# An antibody against a DUF1569 protein, swap by swap

The antibody Fv studied here covers a mostly helical surface, and an adjoining polar loop, on a DUF1569 domain-containing protein from Litoribacter. All structures and effects on binding are computed predictions, not measurements.

Target sequence: MDKQLFQKLKLLQADQKPSFGIMTPQHMVEHLILTLKLSQGKIQVPTIKPTPEALAIKHNIIVEKENIPRGIQAPGTNGTLLPLRYNSLEEAKAELLKAWQQFELYYFQHTDATNVHPFFGELNYSEWKSFHSKHFQHHFSQFDIDFKH

Starting design: VH: DVQLQESGPSLVKPSQTLSLTCSVTGDSVKINDWSWIRKFPGNRLEYMGYVSSKGNTYYNPSLKSRISITRDTSKNQYYLDLNSVTTEDTATYYCANRGFDYWGQGTLVTVSA VL: DIVLTQSPATLSVTPGNSVSLSCRASQSVGFRLHWYQQKSHESPRLLIKAGNLRESGIPSRFSGSGSGTDFTLSINSVETEDFGMYFCQQVRTALPTFGGGTKLEIK

Structure prediction before any mutation:
Amino acid sequence: MDKQLFQKLKLLQADQKPSFGIMTPQHMVEHLILTLKLSQGKIQVPTIKPTPEALAIKHNIIVEKENIPRGIQAPGTNGTLLPLRYNSLEEAKAELLKAWQQFELYYFQHTDATNVHPFFGELNYSEWKSFHSKHFQHHFSQFDIDFKH
Amino acid sequence: DVQLQESGPSLVKPSQTLSLTCSVTGDSVKINDWSWIRKFPGNRLEYMGYVSSKGNTYYNPSLKSRISITRDTSKNQYYLDLNSVTTEDTATYYCANRGFDYWGQGTLVTVSA
Amino acid sequence: DIVLTQSPATLSVTPGNSVSLSCRASQSVGFRLHWYQQKSHESPRLLIKAGNLRESGIPSRFSGSGSGTDFTLSINSVETEDFGMYFCQQVRTALPTFGGGTKLEIK
């Protein structure tokens, strides 16, 4: 993951247009940072009871290793972009690499921890790692970058 | 303000069980993962194992048949038991969290007849 | 097990000069390498985690670099309080392993 992430981020250009969705490259990178912080409990999410549909999607993505369907709306966005938090794409890339390292260190330190995914409920390290791998693959594909899990 | 303190005997006879206690203040034994590490004469450090927030354990394979790490969440303590010790187990024993940013002072345990 | 080889074993330096300490892993650990200082009669102190992330309260003269198998701890303008042992540790696998250490001593 670390080596592939570093290499694939080099292919991402600030003015690149997505093949689907509305995210700019920097919005996409910052979205992945946010999800990594969420997986560490750094963003408070209410405890939820996942719907039967959400549990089926969780099973398909995490257990069956299926691709994330296009068009799933991020929670709390109403289909619009969140404001950018960093001054440049290059700064956001550096923060994403750091956020991935912090994710791995968190679950190394807290081997049995779980944290709430807003659709899927409580996920452990193995489930979060599988989700992040498919989530990175999905979002890099918006810019025609192949990201293997 | 997390503090860890090792306690136990400084001298243990060969073939006996070495038993140490780590007392934790400023954090809860119940919610974190907790480690034992030892440092041999000659500055070699060895990770011994951990107990997780759910009470699951991991042990260094070199020690697996002899080591036990347990906890008492009501006392906010966790423990090391090392069975069948030899003089090669003489070391300074440290408790630490699994993030390794908090360590006890260390306690020297000598194994000698 | 992942073996970490630290070099040199001993490094003599005059305060005010800069030094670099090496840690080499037997296989790639990515960025998952920590650096520690241990002074006489003290417990290990975490300096740098994940290759280059300085811990809170660690002076800026300490920095870490490298990834994969080759890692460096740099100390710019060594101070008298910096003398002691320095260890690297990999945290890629469930069994974290340590290097043999570098002794930093006054020249």

HC and LC mark the antibody's heavy and light chains, each numbered sequentially. Residues without a prefix belong to the target.

## HC G99Y

HC G99, in CDR-H3, only grazes Q109. Is binding preserved in the HC G99Y variant?

No, predicted binding falls sharply, and the starting design remains the running best. No reliable bound arrangement emerges. Glycine has no side chain, so there may be no room here for a ring.

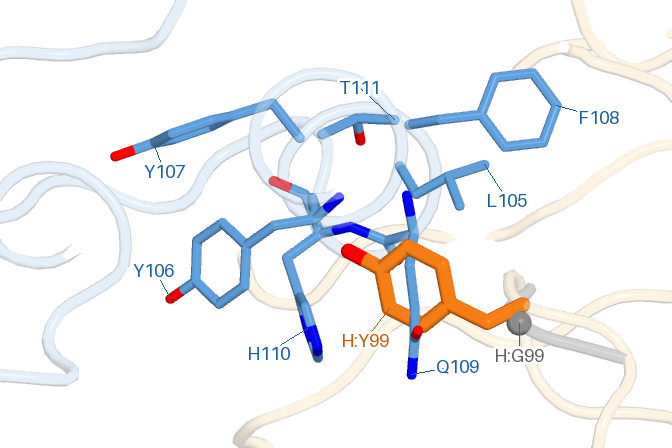
HC G99Y laid onto the earlier pose near F108, Q109 and H110, with the old residue gray, the new one orange and target residues blue. Dashes in these pictures mark polar contacts in a single prediction; some don't hold up in repeat predictions, and the text doesn't count them.

## HC F100K and LC T93R

HC F100 in CDR-H3 and LC T93 in CDR-L3 both brush F108. Do swaps to lysine and arginine make the association less stable?

Yes, it is modelled as far less stable, and both are dropped. The antibody cannot be placed with confidence. Positive charges may be unwelcome around the hydrophobic F108, though either swap could be responsible.

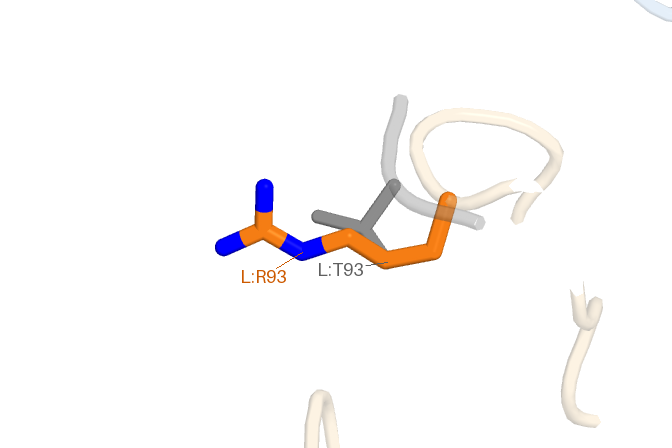
LC T93R, with no target residue close enough to draw.

## HC I31S and HC D101Q

HC I31 in CDR-H1 skims H110, while HC D101 in CDR-H3 has no lasting target contact. Is HC I31S with HC D101Q a favourable change?

Yes, the prediction is favourable, and this variant becomes the running best. HC S31 still skims H110, and HC Q101 hydrogen-bonds to Q109. Elsewhere, HC K54 gains a hydrogen bond to the D112 backbone and LC K49 settles against L105. A neutral amide may suit Q109 better than a carboxylate does, but the gain belongs to the pair.

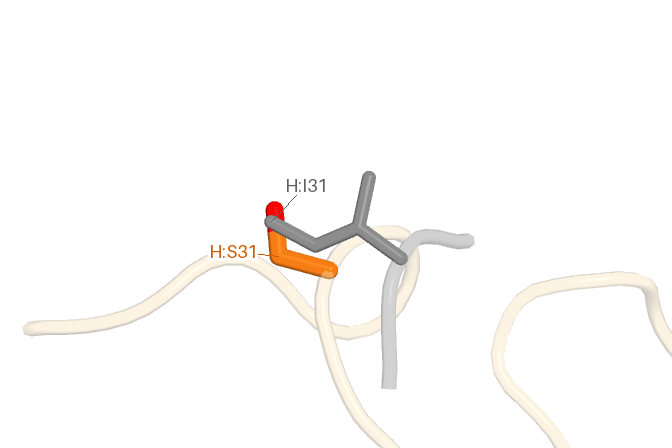
HC I31S, with no target residue near enough to show.

## LC V91L

LC V91, in CDR-L3, rests against F108. How does the LC V91L variant compare with the running best in affinity?

It is predicted to match closely, so valine stays. Leucine also rests on F108, and its extra carbon apparently reaches nothing new.

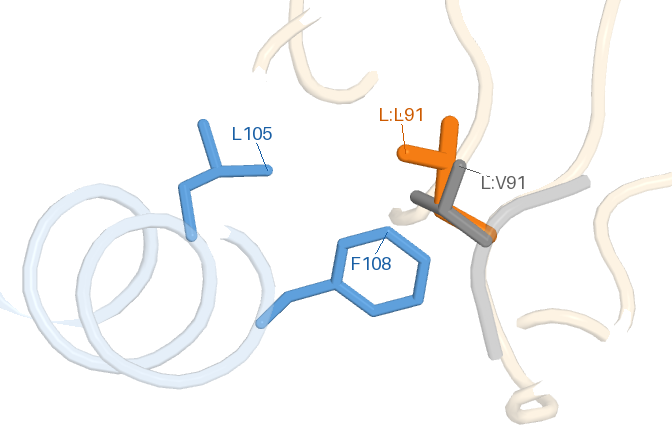
LC V91L beside L105 and F108.

## HC S31I and HC D33N

In CDR-H1, HC S31 grazes H110, while HC D33 lies against Q109 and H110 and hydrogen-bonds to the backbone and side chain of T111. Is binding preserved with HC S31I and HC D33N?

Yes, predicted binding is essentially preserved, and the running best stands. HC I31 grazes H110, and HC N33 keeps the Q109 contact and the bond to the T111 side chain. LC H34 now meets L105, while the bonds from HC K54 to D112 and HC Q101 to Q109 disappear. Unless the swaps offset each other, neither the serine nor the aspartate's charge seems essential.

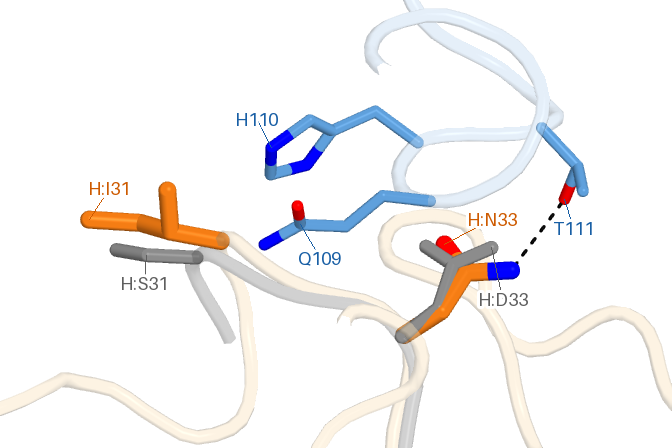
HC D33N and HC S31I with Q109, H110 and T111.

## HC N56H

HC N56, in CDR-H2, hydrogen-bonds to D112. Does HC N56H make the association less stable?

No, computed stability is about the same, and asparagine is retained. Histidine makes the bond too, suggesting that either donor can serve this carboxylate.

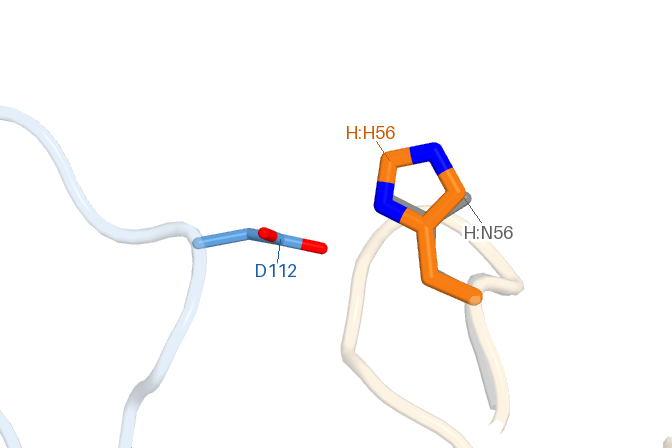
HC N56H beside D112.

## HC D33H and HC G99Q

HC D33 engages Q109, H110 and T111, and HC G99 lightly touches Q109. Is swapping them for histidine and glutamine favourable for binding?

No, it is predicted to be strongly unfavourable, and neither is kept. No dependable pose is found. The result echoes HC G99Y and may again reflect a need for glycine, although histidine could also disrupt the bonds to T111.

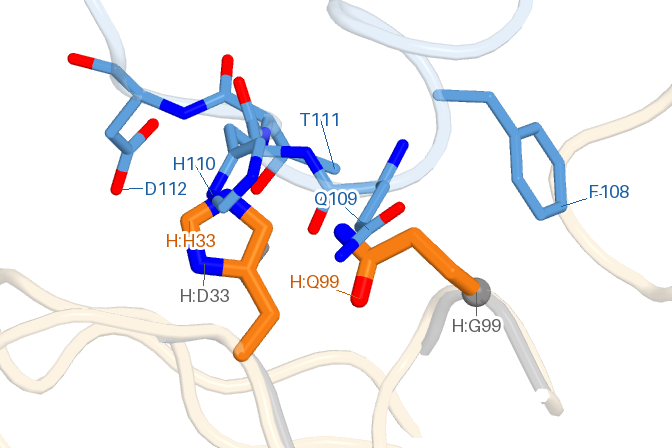
HC D33H and HC G99Q laid onto the earlier pose, alongside F108 through D112.

## HC R98Y and LC V91L

HC R98, in CDR-H3, hydrogen-bonds to the F108 backbone and lies along F108 and Q109. LC V91 also contacts F108. How does a variant with HC R98Y and LC V91L compare with the running best?

Its predicted affinity falls far short, and it is set aside. Its placement on the target is uncertain. Since LC V91L alone is neutral, HC R98Y is the likely cause: a rigid ring probably cannot reproduce arginine's flexible reach to the backbone.

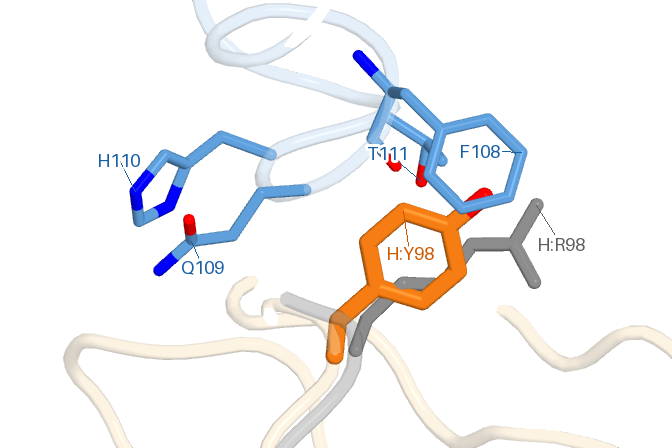
HC R98Y laid onto the earlier pose, near F108 through T111.

## HC Y50L

HC Y50, in CDR-H2, presses against T111. Is binding preserved in the HC Y50L variant?

No, predicted binding is reduced, so tyrosine stays. Leucine hardly reaches T111. HC Y58 picks up contacts with T111 and D112, but the hydrogen bonds from HC N32 to H110 and HC Q101 to Q109 are lost. The longer, flatter tyrosine seems to support this target loop better.

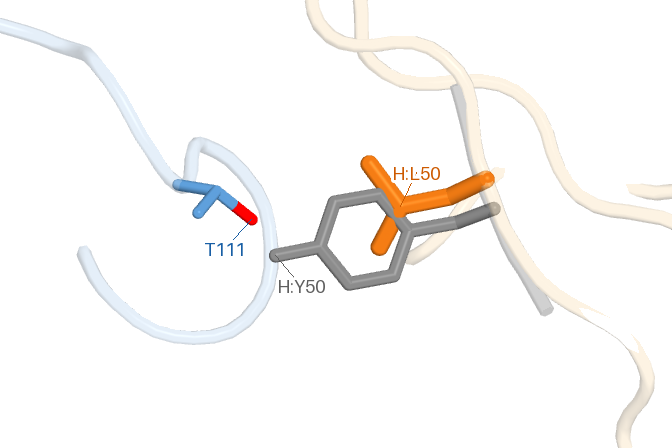
HC Y50L beside T111.

## HC S31Q and LC V91M

HC S31 brushes H110, and LC V91 sits against F108. Do HC S31Q and LC V91M make the association less stable?

Yes, modelled stability drops steeply, and both are discarded. HC Q31 has no consistent target contact, while LC M91 still meets F108. HC K54 loses its bond to the D112 backbone, and LC A50 loses contact with L105. These modest changes do not explain so large a drop or show which swap causes it.

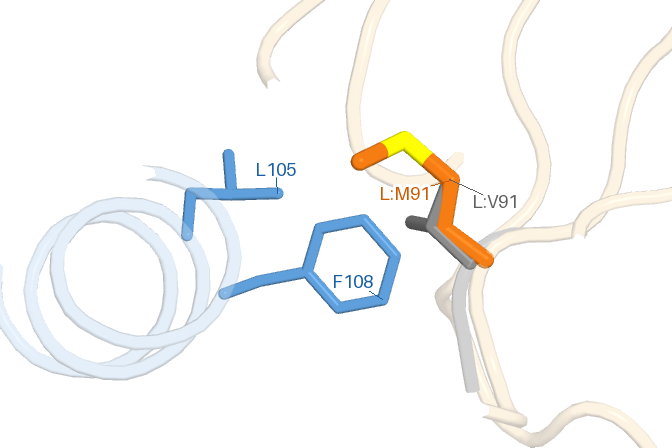
LC V91M with L105 and F108.

## LC V91W

On the target, LC V91 leans only on F108. Is LC V91W a favourable change for binding?

Yes, it is computed to be favourable, and this variant becomes the running best. Tryptophan spans E104, L105 and F108. In CDR-L1, LC F31 gains contacts with W100 and E104, and LC R32 forms a salt bridge with D2. The bond from HC Q101 to Q109 and the contact of LC A50 with L105 are lost. The broad indole probably covers this helix face more fully than an aliphatic side chain can.

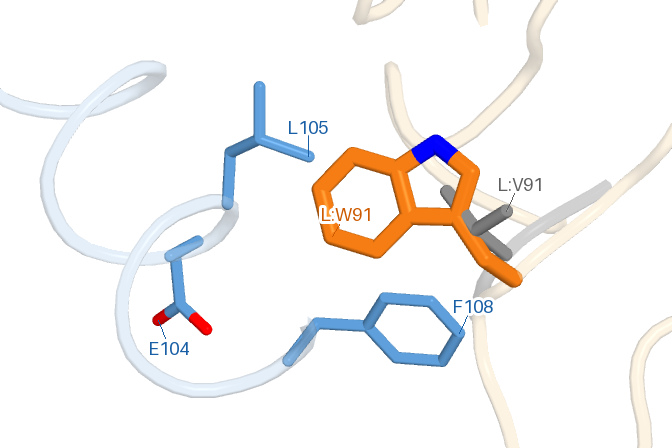
LC V91W with E104, L105 and F108.

## HC N56H in the presence of LC W91

HC N56 still hydrogen-bonds to D112. How does the HC N56H variant compare with the running best now?

Expected affinity is again a close match, and asparagine remains. Histidine keeps the bond, which likely accounts for the tolerance in both backgrounds.

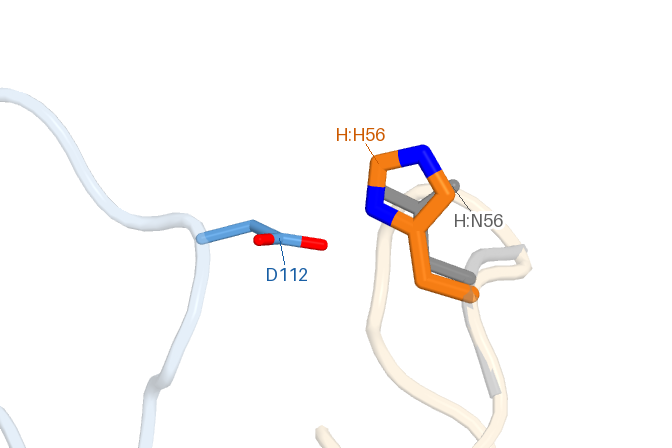
HC N56H next to D112.

## HC N56H and LC W91L

HC N56 bonds to D112, and LC W91 covers E104, L105 and F108. Is binding preserved with HC N56H and LC W91L together?

No, it is predicted to weaken, and the running best holds. Histidine keeps its bond, but leucine reaches only F108. HC Q101 regains its bond to Q109 and LC A50 meets the target's Q101. Meanwhile HC K54 loses its bond to the D112 backbone, HC F100 its packing against F108, and LC F31 its contact with W100. Because HC N56H alone is neutral, losing the indole is the probable cause.

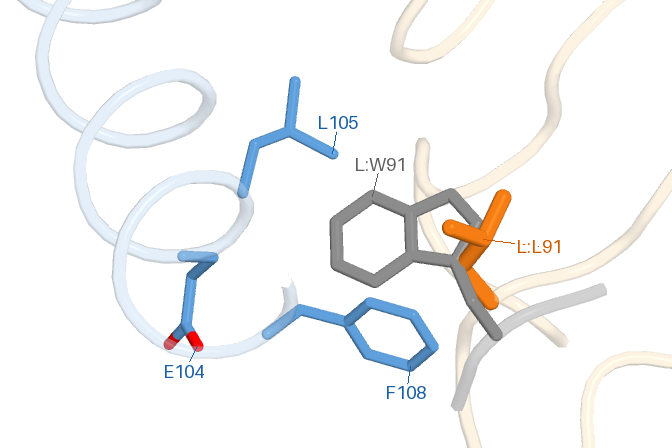
LC W91L with E104, L105 and F108.

## LC G30L

LC G30, in CDR-L1, makes glancing contact with D2. Does LC G30L make the association less stable?

Yes, predicted stability declines, and glycine is kept. Leucine lies against D2, but a hydrophobic group is a poor partner for a carboxylate and may block its access to water. The loop may also need glycine's flexibility.

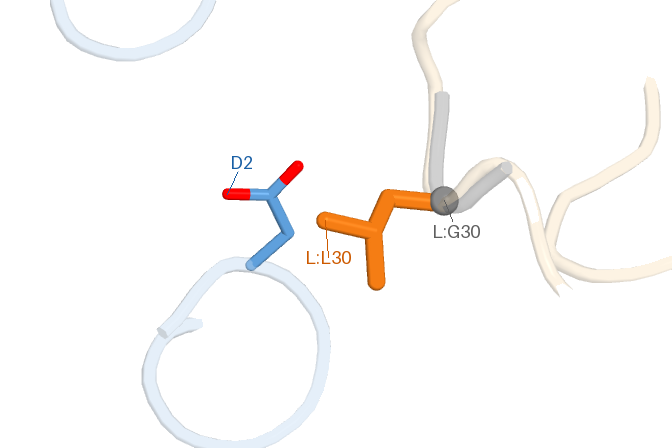
LC G30L beside D2.

## What this target wants from a binder

The best design overall carries HC I31S, HC D101Q and LC V91W. It is predicted to bind far better than the starting design, with a confidently modelled interface.

Final design: VH: DVQLQESGPSLVKPSQTLSLTCSVTGDSVKSNDWSWIRKFPGNRLEYMGYVSSKGNTYYNPSLKSRISITRDTSKNQYYLDLNSVTTEDTATYYCANRGFQYWGQGTLVTVSA VL: DIVLTQSPATLSVTPGNSVSLSCRASQSVGFRLHWYQQKSHESPRLLIKAGNLRESGIPSRFSGSGSGTDFTLSINSVETEDFGMYFCQQWRTALPTFGGGTKLEIK

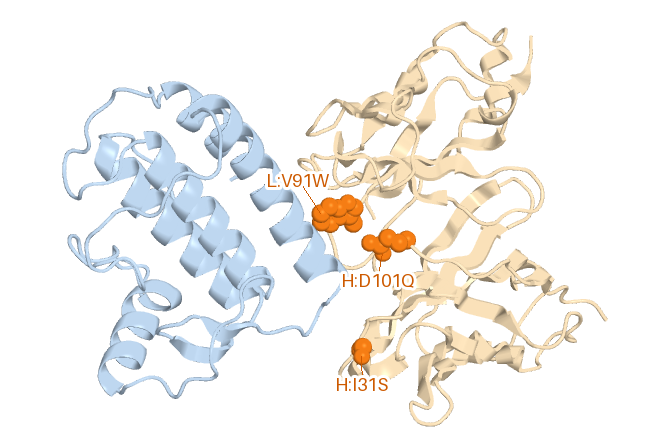
The final complex, with the target pale blue, the binder pale orange and side chains that differ from the start as orange spheres.

On the helix, the predictions favor a broad aromatic side chain at LC 91 over E104, L105 and F108, with HC R98 reaching the F108 backbone. HC F100 and LC F31 add aromatic packing, and LC R32 pairs with the acidic D2 and E104.

Along the target loop, they favor HC Y50 against T111, amid hydrogen bonds from HC N32 to H110, HC D33 to T111, and HC S52, HC K54 and HC N56 to D112. Histidine serves equally at HC 56, and asparagine appears tolerable at HC 33. HC S31 and HC Q101 help as a pair, although the glutamine's bond to Q109 is absent from the final design.

The predictions argue against bulk in place of HC G99 or LC G30, against leucine at HC 50 and, probably, against replacing HC R98. They also disfavor HC F100K with LC T93R, and HC S31Q with LC V91M, though each is tested only as a pair.